# Designing a minibinder against the carrier domain of enterobactin synthase component B

The target was the carrier domain of enterobactin synthase component B from Shigella flexneri, part of the machinery that makes the iron-scavenging molecule enterobactin.

Target sequence: APIPASKAALREVILPLLDESDEPFDDDNLIDYGLDSVRMMALAARWRKVHGDIDFVMLAKNPTIDAWWKLLSREV

Starting minibinder, 91 residues: MRVDSKEEAEKILKEFFKDNFGIDDFDKLRSLGFIDIEKVGEDDEGFTYWRFPNSAPLTSSSDSSVEFEHNGYIIVFFKKDGKLQFKIKKQ

Computed backbone of the complex, before any changes:
Amino acid sequence: APIPASKAALREVILPLLDESDEPFDDDNLIDYGLDSVRMMALAARWRKVHGDIDFVMLAKNPTIDAWWKLLSREV
Amino acid sequence: MRVDSKEEAEKILKEFFKDNFGIDDFDKLRSLGFIDIEKVGEDDEGFTYWRFPNSAPLTSSSDSSVEFEHNGYIIVFFKKDGKLQFKIKKQ
Repeated sequence: APIPASKAALREVILPLLDESDEPFDDDNLIDYGLDSVRMMALAARWRKVHGDIDFVMLAKNPTIDAWWKLLSREV
Repeated sequence: MRVDSKEEAEKILKEFFKDNFGIDDFDKLRSLGFIDIEKVGEDDEGFTYWRFPNSAPLTSSSDSSVEFEHNGYIIVFFKKDGKLQFKIKKQ
């Protein structure tokens, strides 16, 4: 699917992109867990196809599962 | 043939961020470290290679890359030596 259908599905997309053995809490900073800007660019480009107002800056401002799910769960 | 000048590469990059991410504010690009690029090489496939000297180091240990097609160019962002770089060629 082009965007995750649930917060759990979002977590499943994000976890393989991280560089830590411990899983983040939903409010943990994903950059601290190894997510980098290249991967954020790829996610922003993918998700922008559905939510046209999403950009890289928006994702980088609050790089957490909670914040990203709030953006992705909005009605289109 | 090659995207060889800083001015040409920066123009393409600015248009890329505007068209693909909705970022057309130069101050936002600067704050993210996506300006003031430096050429660092080229290859036999037609790519020129550019670094972002003002970008923050990336903390991830794993390699990553992402490729985009944009206005007849191929642009690949990747991590090298802990920092963001890109390579670009005309298709």

The site on the target comprised helical residues S37, V38, R39, M41, A42, A44, A45, R48, F56 and V57, along with loop residues D19, G34, D36 and D55. Nothing was measured in a lab: every structure and outcome here was a computational prediction. Each trial was made on the best design so far, called the current lead, and compared with it.

Trial 1. The binder received two loop substitutions, F34→V and T59→W. The starting design had no reliable placement on the target, so the old contacts were unknown. Predicted affinity decreased. The variant could not be placed reliably either, leaving the result without a structural explanation.

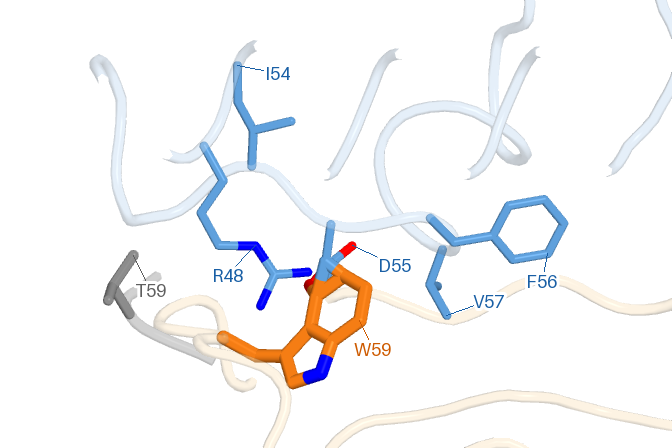
T59→W near target R48, D55 and F56, with the old binder overlaid on the new pose (old side chain gray, new one orange, target residues blue). These views use one predicted model apiece and draw its polar contacts as dashes; the description keeps to bonds found in a majority of the models.

Trial 2. S64→L and L84→H changed two binder strand residues whose partners were likewise unknown. The pair lowered predicted affinity. With the binding pose still uncertain, neither substitution could be singled out.

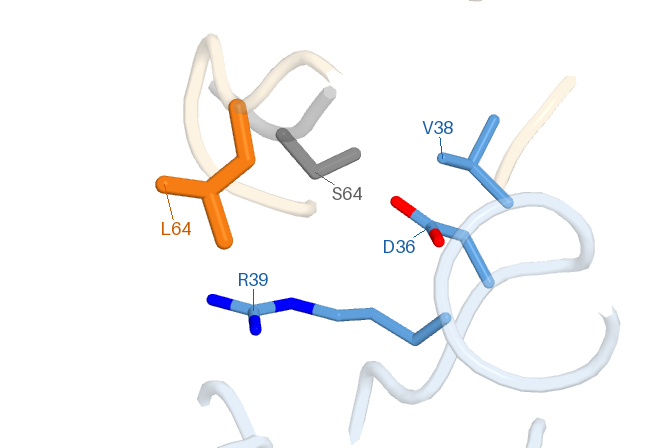
S64→L beside target D36, V38 and R39.

Trial 3. V66→A shortened a binder strand residue that had no assignable contacts. Predicted affinity was essentially unchanged, and the starting design remained the current lead. The pose was again too uncertain to interpret.

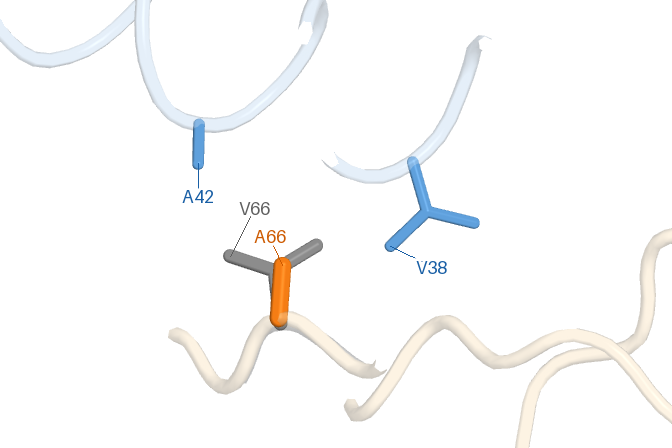
V66→A near target V38 and A42.

Trial 4. T59→L and S61→K altered a binder loop whose position on the target was unresolved. Predicted affinity increased, and both substitutions were carried forward. A confident pose emerged, with K61 resting against target D19 and hydrogen bonding to it through the binder backbone, while L59 made no consistent contact. A positive residue plausibly suited this acidic spot, although the trial did not separate the two changes.

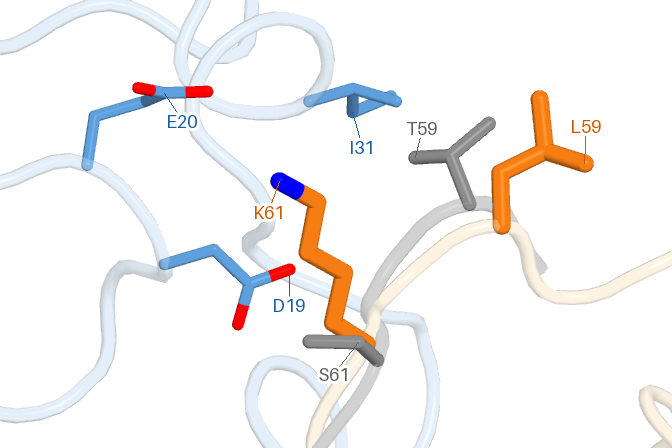
S61→K and T59→L with target D19, E20 and I31.

Trial 5. F68→V replaced a binder strand phenylalanine that lay against target A45. Predicted affinity fell sharply, and the variant had no dependable pose. Alanine leaves room for a large neighbor, and valine was probably too short to fill it.

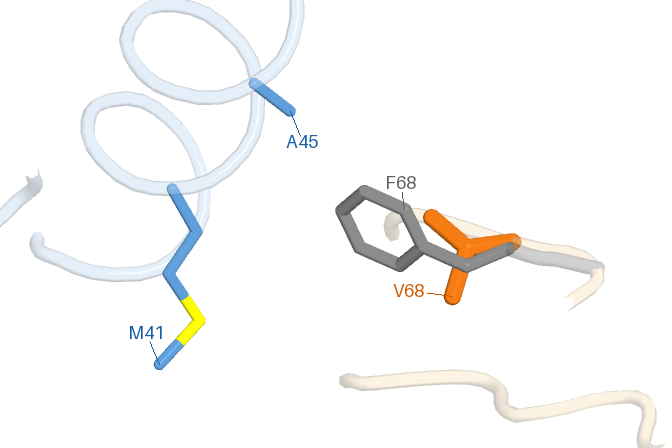
F68→V overlaid on the earlier pose, with target M41 and A45.

Trial 6. K61→Y put an aromatic ring at the binder loop position that touched and hydrogen bonded to target D19. There was a large decrease in predicted affinity, and the binder could no longer be placed with confidence. Tyrosine could in principle make the same backbone bond, so the lost charge or added bulk may have been responsible.

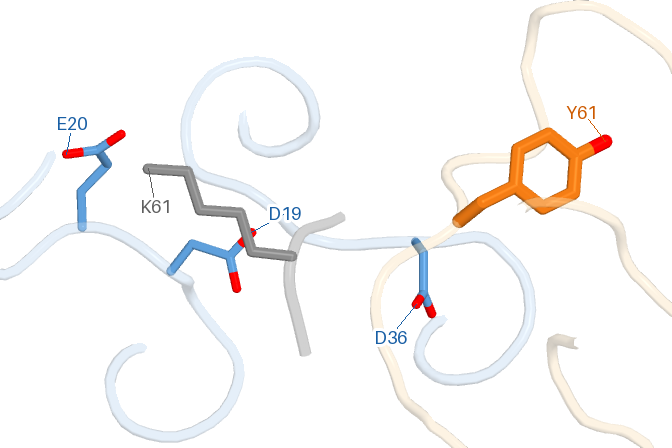
K61→Y overlaid on the earlier pose, with target D19, E20 and D36.

Trial 7. F21→M changed a residue in the binder's first helix that contacted target M41 and F56. Predicted affinity increased greatly, making this the current lead. M21 kept both partners, reached target A45 and formed a backbone-to-backbone hydrogen bond with F56, while binder F17 gained contact with target M41. Flexible methionine probably let the helix settle more closely onto this hydrophobic patch than the rigid ring had.

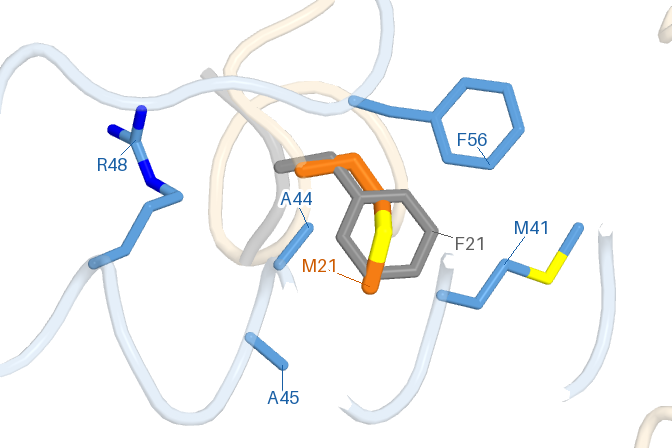
F21→M among target M41, A44, A45, R48 and F56.

Trial 8. K61→R exchanged the binder lysine beside target D19 for another positive residue. Predicted affinity held about steady, so K61 stayed. Arginine kept the existing contacts and added a hydrogen bond to the D19 backbone and a salt bridge with target E20; binder S62 also bonded to D19. These extra polar contacts may have done little more than replace interactions with water.

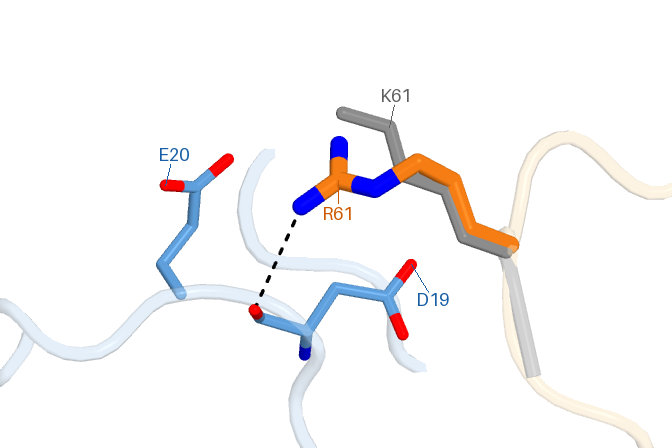
K61→R beside target D19 and E20.

Trial 9. L58→R introduced a charge where a binder loop leucine leaned on target D36. Predicted affinity dropped steeply. R58 found no lasting partner, binder S60 switched its hydrogen bond from target D36 to D19, and binder L84 lost target M41. Binder K79 gained a salt bridge with target D36, which apparently could not compensate for the rearrangement.

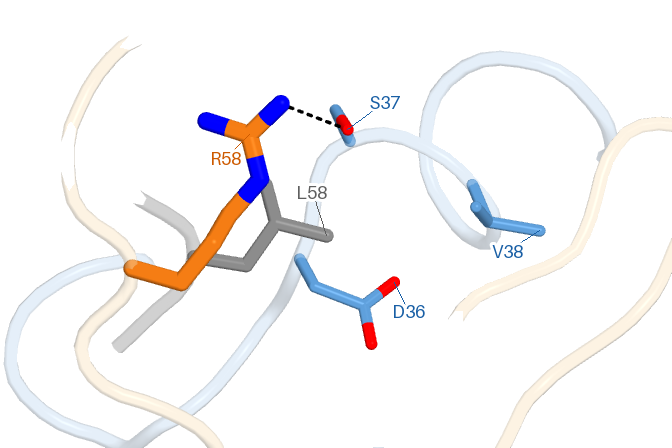
L58→R near target D36, S37 and V38.

Trial 10. F17→Y was paired with D36→N in one of the binder's own loops. F17, in the first helix, touched target M41, while binder D36 had no regular contact. Predicted affinity decreased greatly. Neither new residue engaged the target consistently. Binder M21 lost its backbone bond to target F56, binder L32 lost contact with that residue, and binder F34 lost target M41. The added hydroxyl may have disturbed the hydrophobic cluster, but its effect was not isolated.

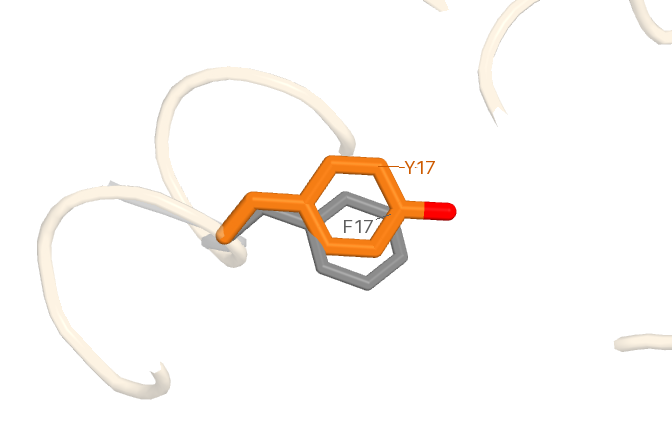
F17→Y, with the old binder overlaid on the new pose and no target residue close enough to draw.

Trial 11. S60→T added a methyl group to a binder loop serine that touched and hydrogen bonded to target D36. Predicted affinity went down. Threonine kept those contacts and reached target G34, but binder L58 lost its contact with target D36. The branched side chain may have crowded the loop.

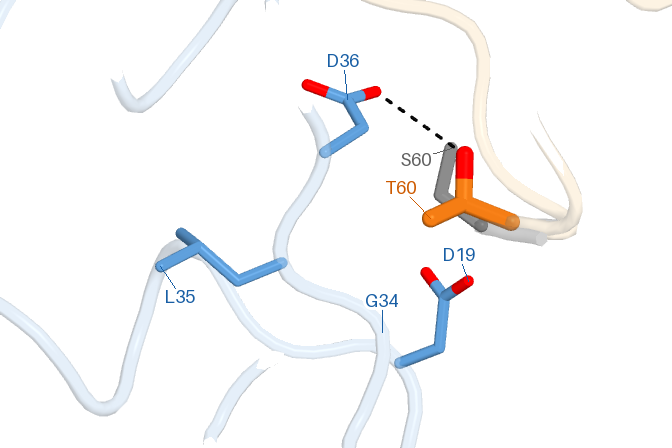
S60→T with target D19, G34, L35 and D36.

Trial 12. F68→K and F78→V replaced two binder strand rings, the first lying against target A45 and the second only grazing target V38. A large decrease in predicted affinity followed, and no reliable pose remained. This agreed with trial 5 in suggesting a need for hydrophobic bulk at position 68, though F78→V could also have contributed.

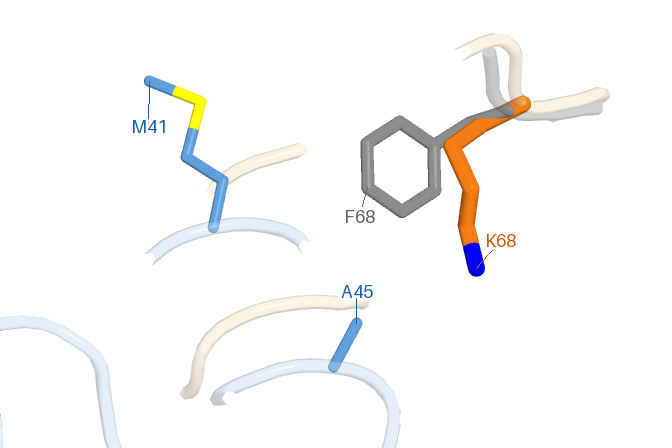
F68→K overlaid on the earlier pose, with target M41 and A45.

Trial 13. S64→Y enlarged a binder strand serine that hydrogen bonded to target D36 and sat against V38 and R39. Predicted affinity was much lower. Tyrosine retained these interactions and also pressed against target D36, while binder S60 lost its packing there. Crowding was a possible cause, but the contacts alone did not explain so large a loss.

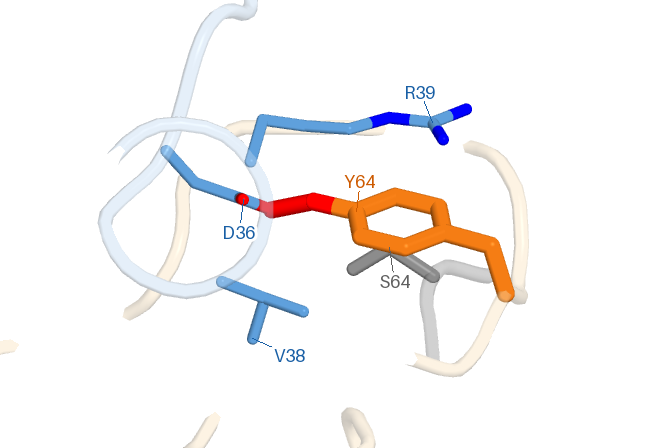
S64→Y beside target D36, V38 and R39.

Trial 14. K79→T shortened a binder strand lysine that only brushed target V38. Predicted affinity fell by a large margin. T79 lightly touched target D36 and V38, but binder L32, S64 and L84 lost their packing against target F56, V38 and M41, respectively. Such scattered losses suggested that lysine helped position the binding face as a whole.

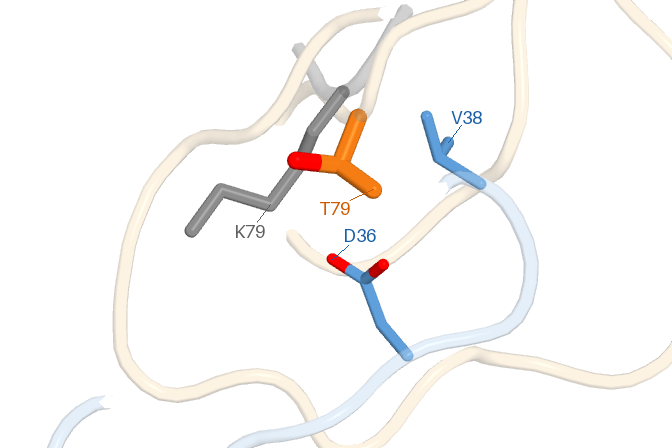
K79→T near target D36 and V38.

Trial 15. L58→K put lysine in place of the binder leucine that rested on target D36. Predicted affinity decreased. K58 merely skimmed target I31. Binder K79 gained a salt bridge to target D36 and binder S62 a hydrogen bond to target D19, but binder S60, K61 and L84 all lost packing contacts. As with arginine, a nearby acid did not seem to make positive charge a good replacement for leucine's shape.

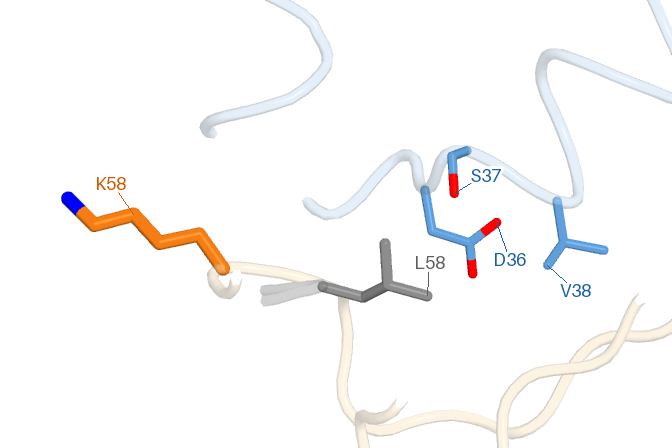
L58→K near target D36, S37 and V38.

Trial 16. F86→A removed a ring from the binder's fifth strand, at a position with no persistent target contact. Predicted affinity rose, and the substitution joined the current lead. Alanine made no persistent contact either, so the interface offered no explanation; an adjustment within the binder was one possibility.

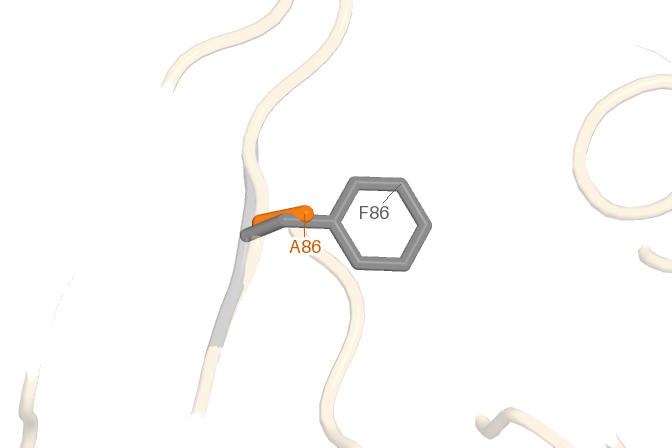
F86→A, with no target residue close enough to draw.

Trial 17. K28→T, in the binder's second helix, was combined with V66→A. K28 had slight contact with target V57, while V66 sat against target V38 and A42. Predicted affinity increased, and both were kept. The new residues touched those same partners only lightly, and binder F77 gained contact with V38. A smaller residue at 66 may have let that ring approach. However, V66→A alone had made little difference in the starting design, and neither substitution was isolated here.

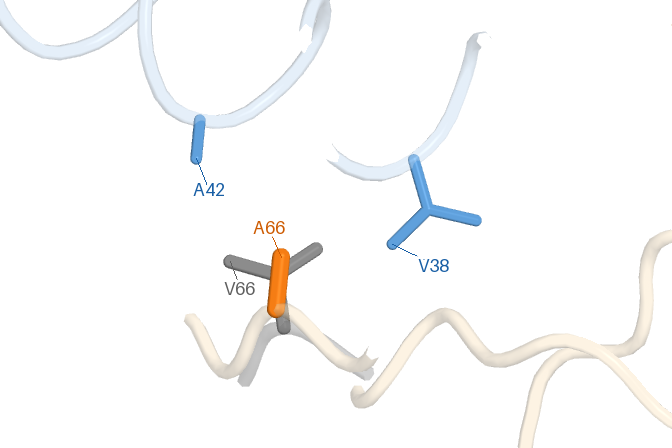
V66→A beside target V38 and A42.

Trial 18. S60→R replaced the binder loop serine, which now lay against target G34 and D36 and hydrogen bonded to the latter. Predicted affinity declined. Arginine touched target D19 and G34, formed a salt bridge with E20 and bonded to the D32 backbone, but gave up D36. Together with trial 11, this suggested that a small residue fitted to target D36 was worth more than a longer reach.

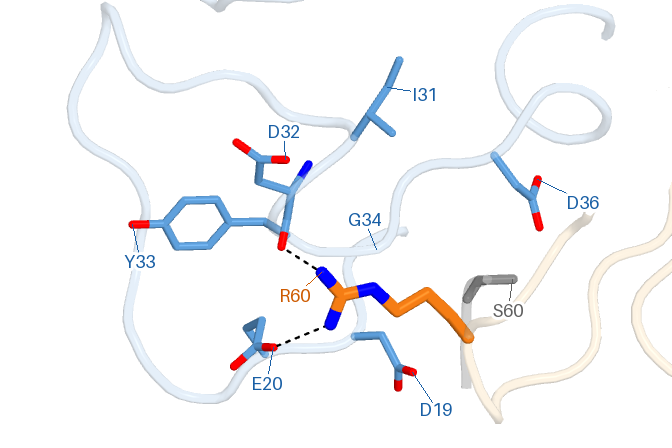
S60→R among target D19, E20, D32, G34 and D36.

The best design overall came from trial 17. It carried F21→M, K28→T, T59→L, S61→K, V66→A and F86→A, and had a confidently modelled interface and far higher predicted affinity than the start.

Final sequence: MRVDSKEEAEKILKEFFKDNMGIDDFDTLRSLGFIDIEKVGEDDEGFTYWRFPNSAPLLSKSDSSAEFEHNGYIIVFFKKDGKLQAKIKKQ

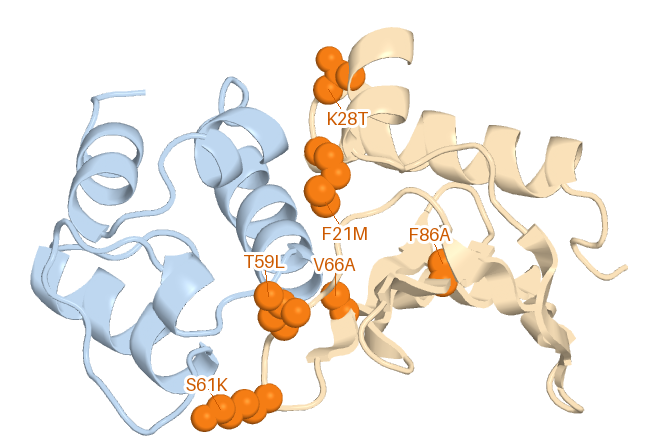
The final complex, with the target pale blue, the binder pale orange and side chains that differ from the start as orange spheres.

For this target, the predictions favored a hydrophobic cover over V38, M41, A45 and F56. Binder M21 suited the patch better than phenylalanine and added a backbone hydrogen bond to F56. Around it, binder I23, L32 and F34 met target F56, while binder F34, F77 and L84 met target M41. Binder F77 also reached target V38, and a large ring at binder position 68 was preferred against target A45.

At the polar end of the site, the predictions favored close fit. Small binder serines at 60 and 64 hydrogen bonded to target D36, with binder L58 alongside, and the backbone of binder D63 bonded to target R39. Lysine and arginine served about equally at binder position 61, beside target D19.

The predictions disfavored positive charge at binder position 58, larger residues at 60 or 64, tyrosine at 61, loss of the ring at 68 and threonine at 79. None of the variants that gained a salt bridge increased predicted affinity, so the modelling supported preserving the hydrophobic packing and the small hydrogen-bonding residues ahead of adding charge pairs.